Side-chain substitutions in a minibinder against a LysR family regulator

The starting design was a 77-residue helical minibinder, modelled with its first two helices lying against a LysR family transcriptional regulator from Pseudomonadota. The target sequence may represent just one domain of that protein.

Target: MIDFKALETLVWVATLRSFHRAAVKLNTTQPAVSQRIAQLETEIGARLLEREKRNVIPTEAGRHVLDYADRLLRLRAEMLH

Starting design: NRRRNLSPSDEFMIEFAKRRFSSQLEQVRRAKRRGASASEIRAIVEDAIEVIDWFLENFGEDDELYDLRDQFLALIQ

Structure prediction before any mutation:
């Protein structure tokens, strides 16, 4: 089941291009971030991130999911005020 | 100029980041209106500026990113 925490994790990893920086932002550990991304990828049925040199970047599927995640997270923020 | 060699993936992430920064800016403005502490606001703003500066360094100059950066700075001055 896809949840907001998994989507938020993907957003931060992609935005900061780093699992480590995302873990710091989310106040958690890098293994926890990796596990959450891997579970999300399993649920989606596709890899969402790939490595380009020293950077983490979204795949085509990742860009698609990120666009929807951005919309969902913005709506959630509006709901919670 | 590194900006002229941006891949479609780089372009996507830059535009995505701009949308996220705009949303974050509004969230900080709301928090400030609701009485969030100055130290909390400063921490969020400084984090945002660090990421914006990373984008500017890695992808080149961008007028919209500079504008967002200025708007974040205004919240702590």
């Amino acid at each position: 089941m896809i949840d907001f925490k998994a989507l938020e994790t993907l957003v931060w990893v992609a935005t900061l291009r780093s699992f480590h920086r995302a873990a710091v932002k989310l106040n958690t550990t890098q293994p926890a971030v990796s596990q959450r991304i891997a579970q999300l990828e399993t649920e989606i049925g596709a890899r969402l991130l790939e490595r380009e040199k020293r950077n983490v970047i979204p795949t085509e599927a990742g860009r698609h999911v990120l666009d929807y995640a951005d919309r969902l997270l913005r709506l959630r923020a509006e709901m919670l005020h | 100029n590194r900006r002229r060699n941006l891949s479609p993936s780089d372009e996507f992430m830059i535009e995505f980041a701009k949308r996220r920064f705009s949303s974050q800016l509004e969230q900080v403005r709301r928090a400030k209106r609701r009485g969030a502490s100055a130290s909390e606001i400063r921490a969020i703003v400084e984090d945002a500026i660090e990421v914006i500066d990373w984008f500017l360094e890695n992808f080149g100059e961008d007028d919209e990113l500079y504008d967002l950066r200025d708007q974040f700075l205004a919240l702590i001055q």

Every structure and outcome here reflects how a prediction saw the interface, and none was measured in a laboratory.

On the binder's first helix, Phe12 rested against the target's Arg63 and Leu66, Met13 against Ala14 and Pro58, and Phe16 against Val11, Leu66 and Asp70. Around this hydrophobic group, the binder's Asp10 formed a salt bridge with Arg17, Arg19 with Asp67 and Asp70, and Arg20 with Asp70. From the second helix, Val51, Trp54 and Phe59 covered the target's Leu16, Arg17 and Arg21, while Asp47 paired with its Lys25. Each candidate was made from, and compared with, the best design so far, called the reference.

Following R19L+R20A, predicted binding to the target was reduced. These first-helix arginines had paired with the target's acidic Asp67 and Asp70, and Arg20 had also leaned on its Val11. Leucine and alanine cannot form salt bridges, and the candidate had no reliable pose. Loss of charge pairing was a plausible cause, although the share of each substitution was unknown. The starting design remained the reference.

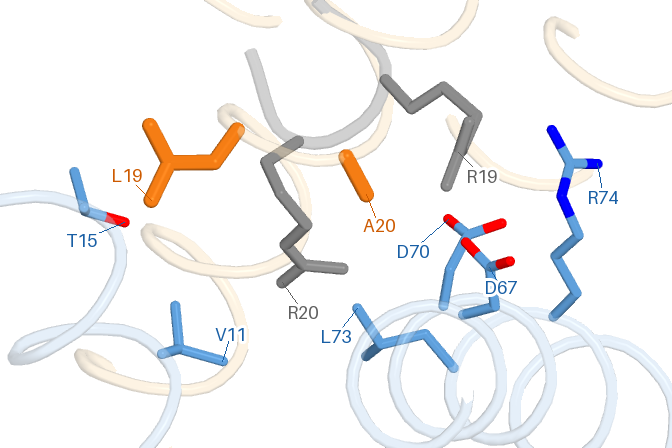
R19L+R20A near the target's Val11, Asp67, Asp70 and Arg74, with old side chains in gray, new ones in orange and target residues in blue. Here and below, any dashes link polar atoms that lie close in one sampled model; some don't hold up in repeat predictions, and the text doesn't count them.

Under the F12D+M13V variant, interaction with the target was predicted to be disfavoured. The binder's Phe12 had covered the target's Arg63 and Leu66, and Met13 had reached Ala14 and Pro58. The candidate could not be placed with confidence. Aspartate would bring a charge up against a leucine, and valine is shorter than methionine and less suited to a helix, so either might have weakened the packing. Neither was kept.

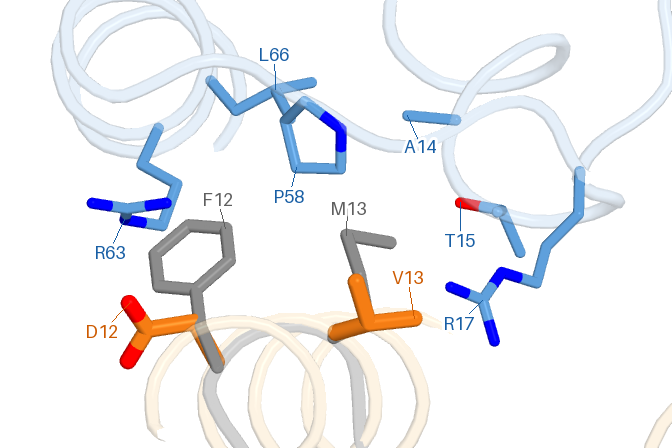
F12D+M13V laid onto the earlier design's pose, near the target's Ala14, Pro58, Arg63 and Leu66.

Once F12W+A17N was considered, binding was expected to increase greatly relative to the reference. Tryptophan at binder position 12 kept the contacts with the target's Arg63 and Leu66, probably offering them a broader surface. Further along the first helix, Asn17 made a hydrogen bond to the target's Thr15, where alanine had made no steady contact. Elsewhere, the binder's Val51 gained packing on the target's own Trp12, while Arg19 lost both its salt bridge to Asp70 and its proximity to the like-charged Arg74. The gain could not be assigned to either substitution, and both were carried into the new reference.

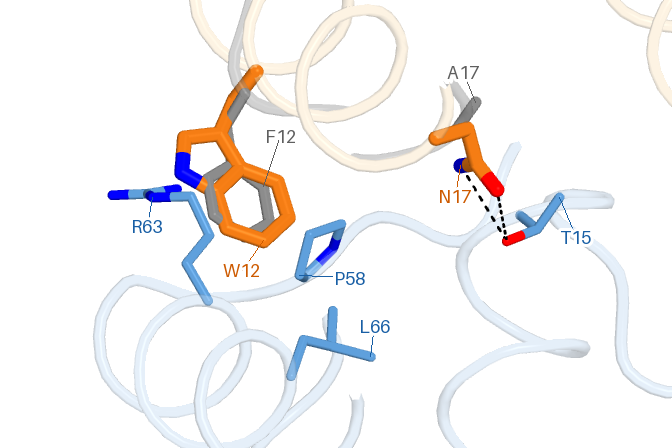
F12W+A17N with the target's Thr15, Pro58, Arg63 and Leu66.

Given F16R+N17H, the expected binding was sharply diminished. The binder's Phe16 had sat on the target's Val11, Leu66 and Asp70, and Asn17 had supplied the hydrogen bond to Thr15. No dependable pose emerged. Arginine may have been too polar for the valine and leucine, even with an aspartate nearby, and histidine may not have matched asparagine's bonding geometry. The pair was dropped.

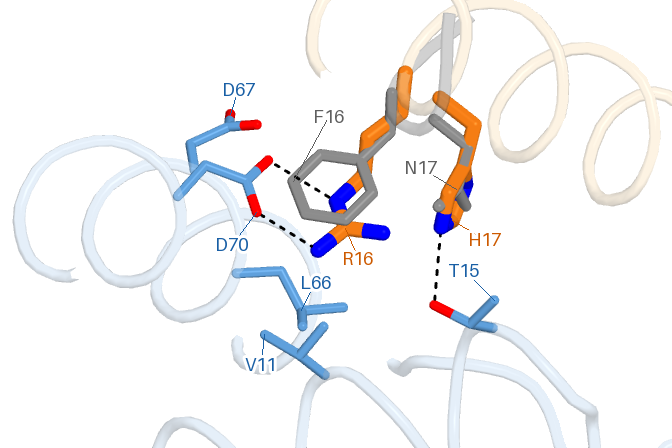
F16R+N17H beside the target's Val11, Thr15, Leu66 and Asp70.

With S9N, the predicted affinity of the binder for the target stayed about where it was. Ser9, early in the binder's first helix, had only grazed the target's Arg17, Ile57 and Pro58. The slightly longer asparagine settled against Ile57 and Pro58, but the closer contact apparently added little, and serine was retained.

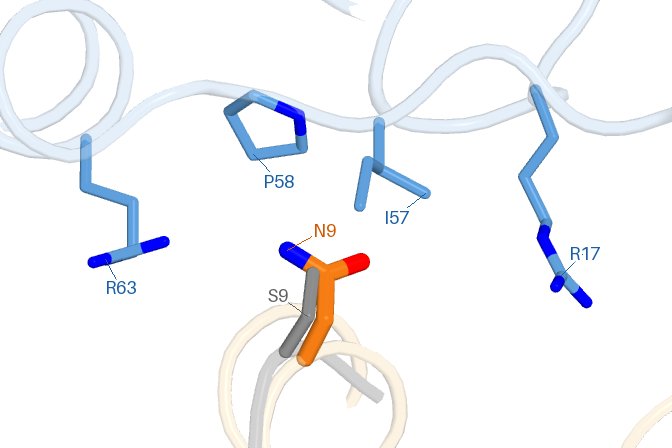
S9N with the target's Arg17, Ile57, Pro58 and Arg63.

Following S9Y+W54Y, modelled binding was strongly reduced. Tyrosine at binder position 9 lay on the target's Ile57 and Arg63. On the second helix, Tyr54 kept the packing on the target's Leu16 that Trp54 made in the reference, and added a hydrogen bond to that residue's backbone. The binder's Asp10 also no longer sat close to the like-charged Glu52. These changes looked helpful and did not explain the outcome. The reference was unchanged.

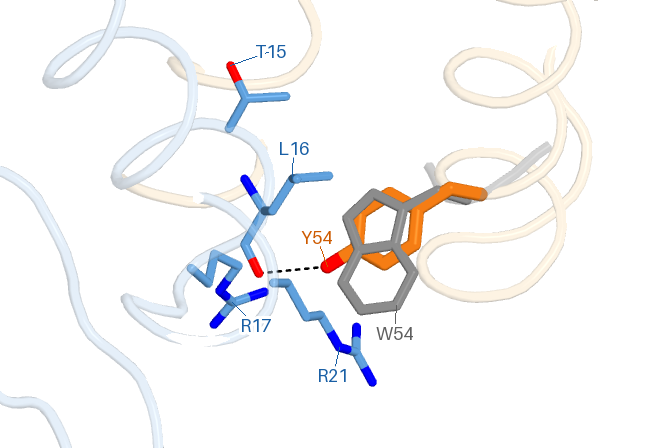
W54Y with the target's Thr15, Leu16, Arg17 and Arg21.

Under the F16M+S23D variant, the predicted interaction was heavily disfavoured. The binder's Phe16 had spanned the target's Val11, Leu66 and Asp70, and Ser23, two turns further along, had touched Arg74. Methionine is still hydrophobic, and aspartate could in principle pair with arginine, yet no trustworthy pose was found. As with the earlier replacement of Phe16, losing the flat, rigid ring may have mattered, but a second substitution again obscured the cause. Both were discarded.

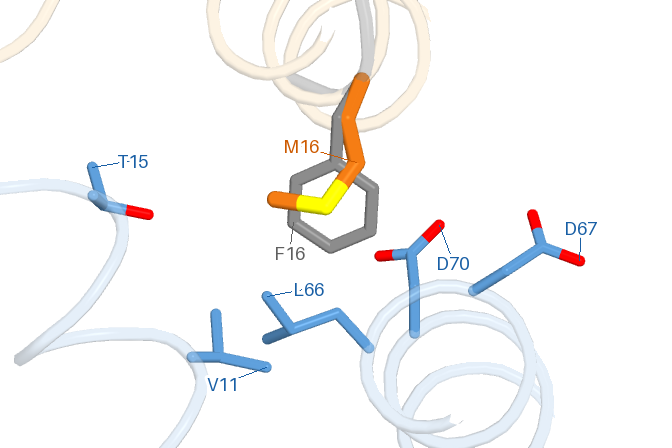
F16M with the target's Val11, Thr15, Leu66 and Asp70.

Once W54F was considered, binding was expected to increase relative to the reference. Tryptophan at this second-helix position had lain on the target's Leu16, whereas phenylalanine contacted both Leu16 and Arg21. The smaller, wholly nonpolar ring probably fitted better against the leucine and the arginine's hydrocarbon stem. Tyrosine is similar in size, so the earlier loss may have come from its hydroxyl or from the accompanying S9Y. W54F joined the reference.

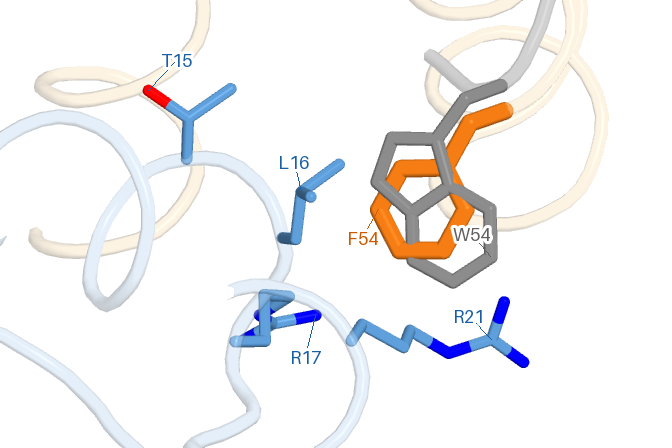
W54F with the target's Thr15, Leu16, Arg17 and Arg21.

Given M13Y+Q27V, the expected binding was greatly diminished. In the reference, the binder's Met13 nestled among the target's Ala14, Thr15 and Pro58, while Gln27, later in the same helix, merely brushed Arg74 and Ala77. The candidate's placement was uncertain. Since both valine and tyrosine at position 13 had appeared in weaker candidates, the site may have needed a slender, flexible side chain, though neither was tried alone. Met13 and Gln27 stayed.

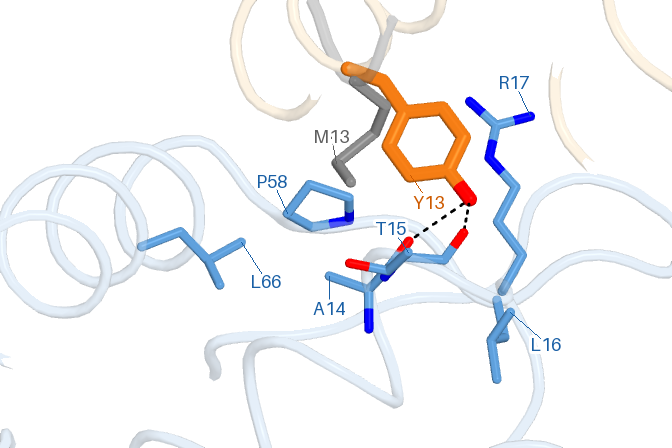
M13Y with the target's Ala14, Thr15, Pro58 and Leu66.

With S9F+W12Y, predicted affinity fell steeply. Phe9 extended from the target's Ile57, which serine touched, to Arg63. Tyr12 still lay on Arg63 and made hydrogen bonds to its backbone and to Asp67, but gave up the tryptophan's contact with Leu66. The binder's Arg20 lost its packing and salt bridge with Asp70, while Ser23 gained contact with Arg74 and Asp10 was no longer near Glu52. The new hydrogen bonds may have been poor compensation for the losses at Leu66 and Asp70. An aromatic ring at position 9, shared with the S9Y candidate, was another possible cause. The pair was not adopted.

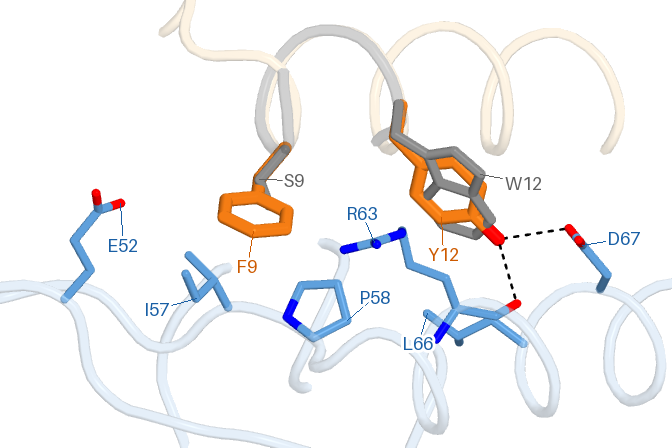
S9F+W12Y with the target's Ile57, Arg63, Leu66 and Asp67.

Following S7T+N58E, predicted binding was enhanced. In the loop before the binder's first helix, Ser7 had hardly reached the target's Glu52. Threonine, which keeps the hydroxyl and adds a methyl group, both packed against it and formed a hydrogen bond. On the second helix, Asn58 had lacked a steady partner, whereas the longer, negatively charged glutamate lay along the target's Arg17 and made a salt bridge. Either or both could have helped by recruiting a nearly idle position, and together they entered the reference.

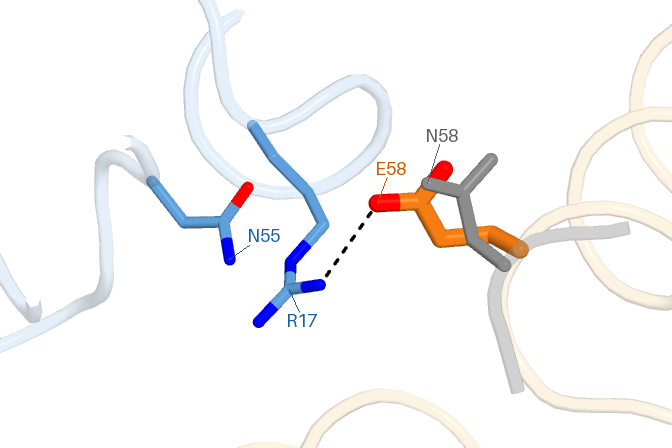
N58E with the target's Arg17 and Asn55.

Under the S9N variant, now made on this newer reference, the predicted interaction was essentially unaffected. The binder's Ser9 rested on the target's Ile57, and asparagine added packing on Pro58 and a hydrogen bond to its backbone. A polar group must shed water to form such a bond, which may have cancelled the benefit. Serine was again retained.

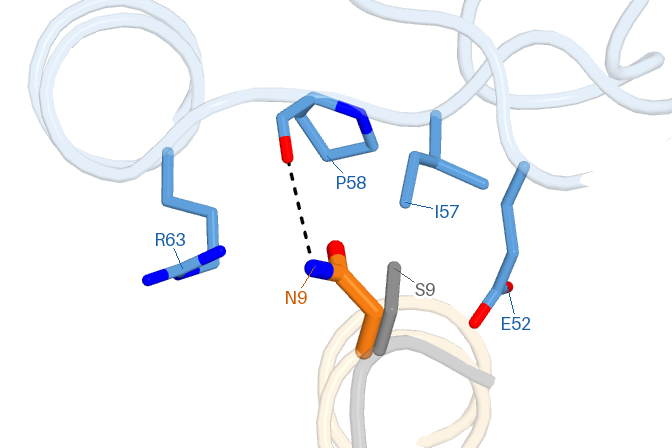
S9N with the target's Glu52, Ile57, Pro58 and Arg63.

Once V51E was considered, binding was expected to decrease markedly relative to the reference. Val51, on the binder's second helix, had packed against the target's Trp12. Glutamate kept that contact and formed a salt bridge with Lys25, but the binder's Arg20 lost its bridge to Asp70. Placing a charge against the tryptophan, together with that loss, probably cost more than the new pairing returned. Valine stayed.

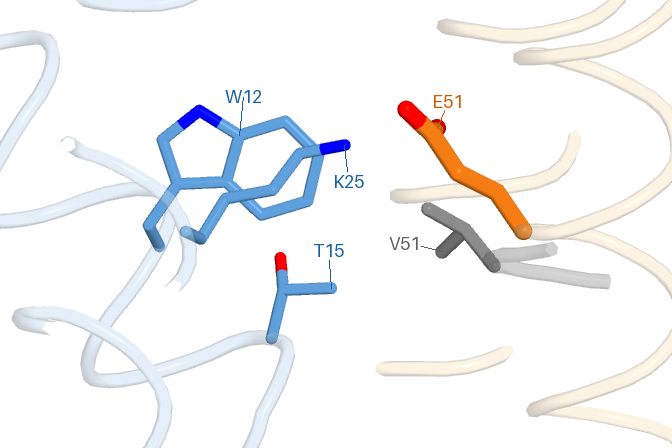
V51E with the target's Trp12, Thr15 and Lys25.

Given D47W, the expected binding was much diminished. Asp47, a turn before Val51 on the binder, had formed a salt bridge with the target's Lys25. Tryptophan instead lay against that lysine and the target's Trp12. The result suggested that this position was better served by a complementary charge than by added bulk, and aspartate was kept.

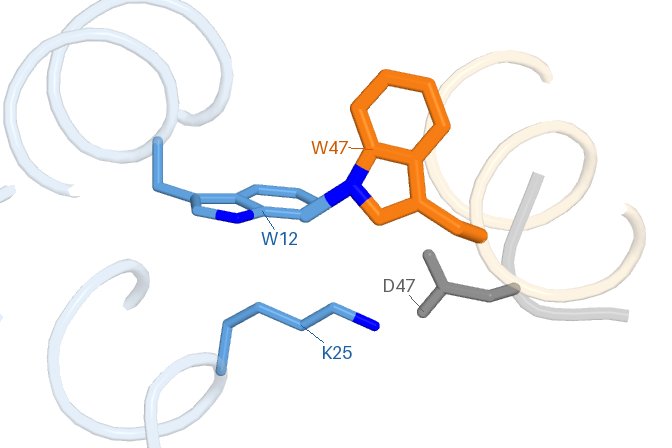
D47W with the target's Trp12 and Lys25.

With A48K+F59Y, predicted affinity remained roughly level. Neither alanine nor lysine at binder position 48 had a steady contact with the target. Also on the second helix, Tyr59 preserved phenylalanine's packing on the target's Arg17 and added a hydrogen bond to it. That arginine already paired with the binder's Asp10 and Glu58, so another polar partner may have offered little. The reference stood.

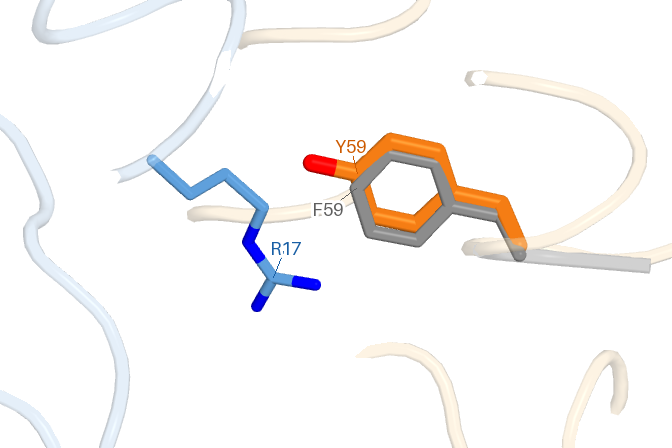
F59Y with the target's Arg17.

Following I49V, modelled binding was essentially unaltered. This second-helix position made no lasting contact with the target as either isoleucine or valine, so trimming a methyl group presumably left the interface undisturbed. The substitution was not carried forward.

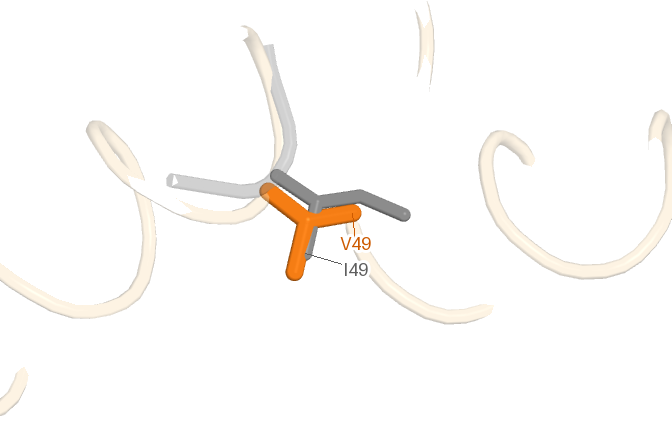
I49V, with no target residue close enough to be drawn.

The best design overall combined S7T+F12W+A17N+W54F+N58E. It was predicted to bind far better than the starting design, and its interface was modelled with confidence.

Final design: NRRRNLTPSDEWMIEFNKRRFSSQLEQVRRAKRRGASASEIRAIVEDAIEVIDFFLEEFGEDDELYDLRDQFLALIQ

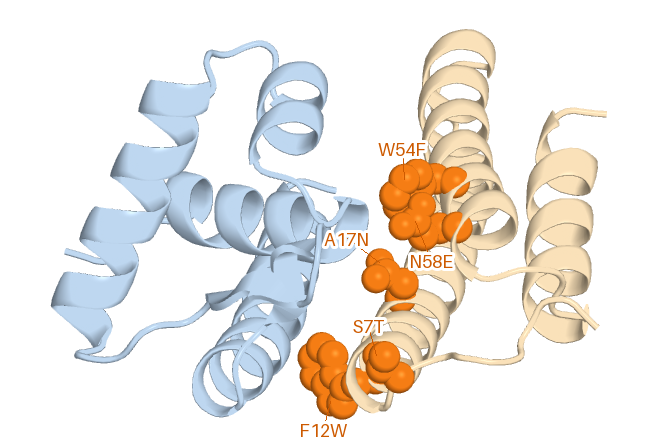
The whole final complex, with the target in pale blue, the binder in pale orange and the side chains that differ from the start as orange spheres.

For this target, the predictions favoured a hydrophobic centre on the binder's first helix: tryptophan at 12 over the target's Arg63 and Leu66, methionine at 13 among Ala14, Thr15 and Pro58, and phenylalanine at 16 on Leu66 and Asp70. Beside it, asparagine at 17 bonded to the target's Thr15 and threonine at 7 to Glu52. Support for these choices came from paired substitutions. On the second helix, single substitutions pointed more directly to phenylalanine at 54 against the target's Leu16 and Arg21, valine rather than glutamate at 51 against its Trp12, and aspartate rather than tryptophan at 47 facing its Lys25.

The predictions also favoured matched charges around that centre, with binder arginines at 19 and 20 opposite the target's Asp67 and Asp70, and acidic residues at 10 and 58 joining an aromatic ring at 59 around its Arg17. Position 9 accepted a small polar side chain, and conservative changes at 49 and 59 were tolerated. Candidates fared worse when they put a large ring at 9, placed a charge on a hydrophobic contact, replaced Met13 or Phe16, or lost the salt bridge from the binder's Arg20 to the target's Asp70. An extra hydrogen bond or salt bridge was not enough on its own to improve predicted binding.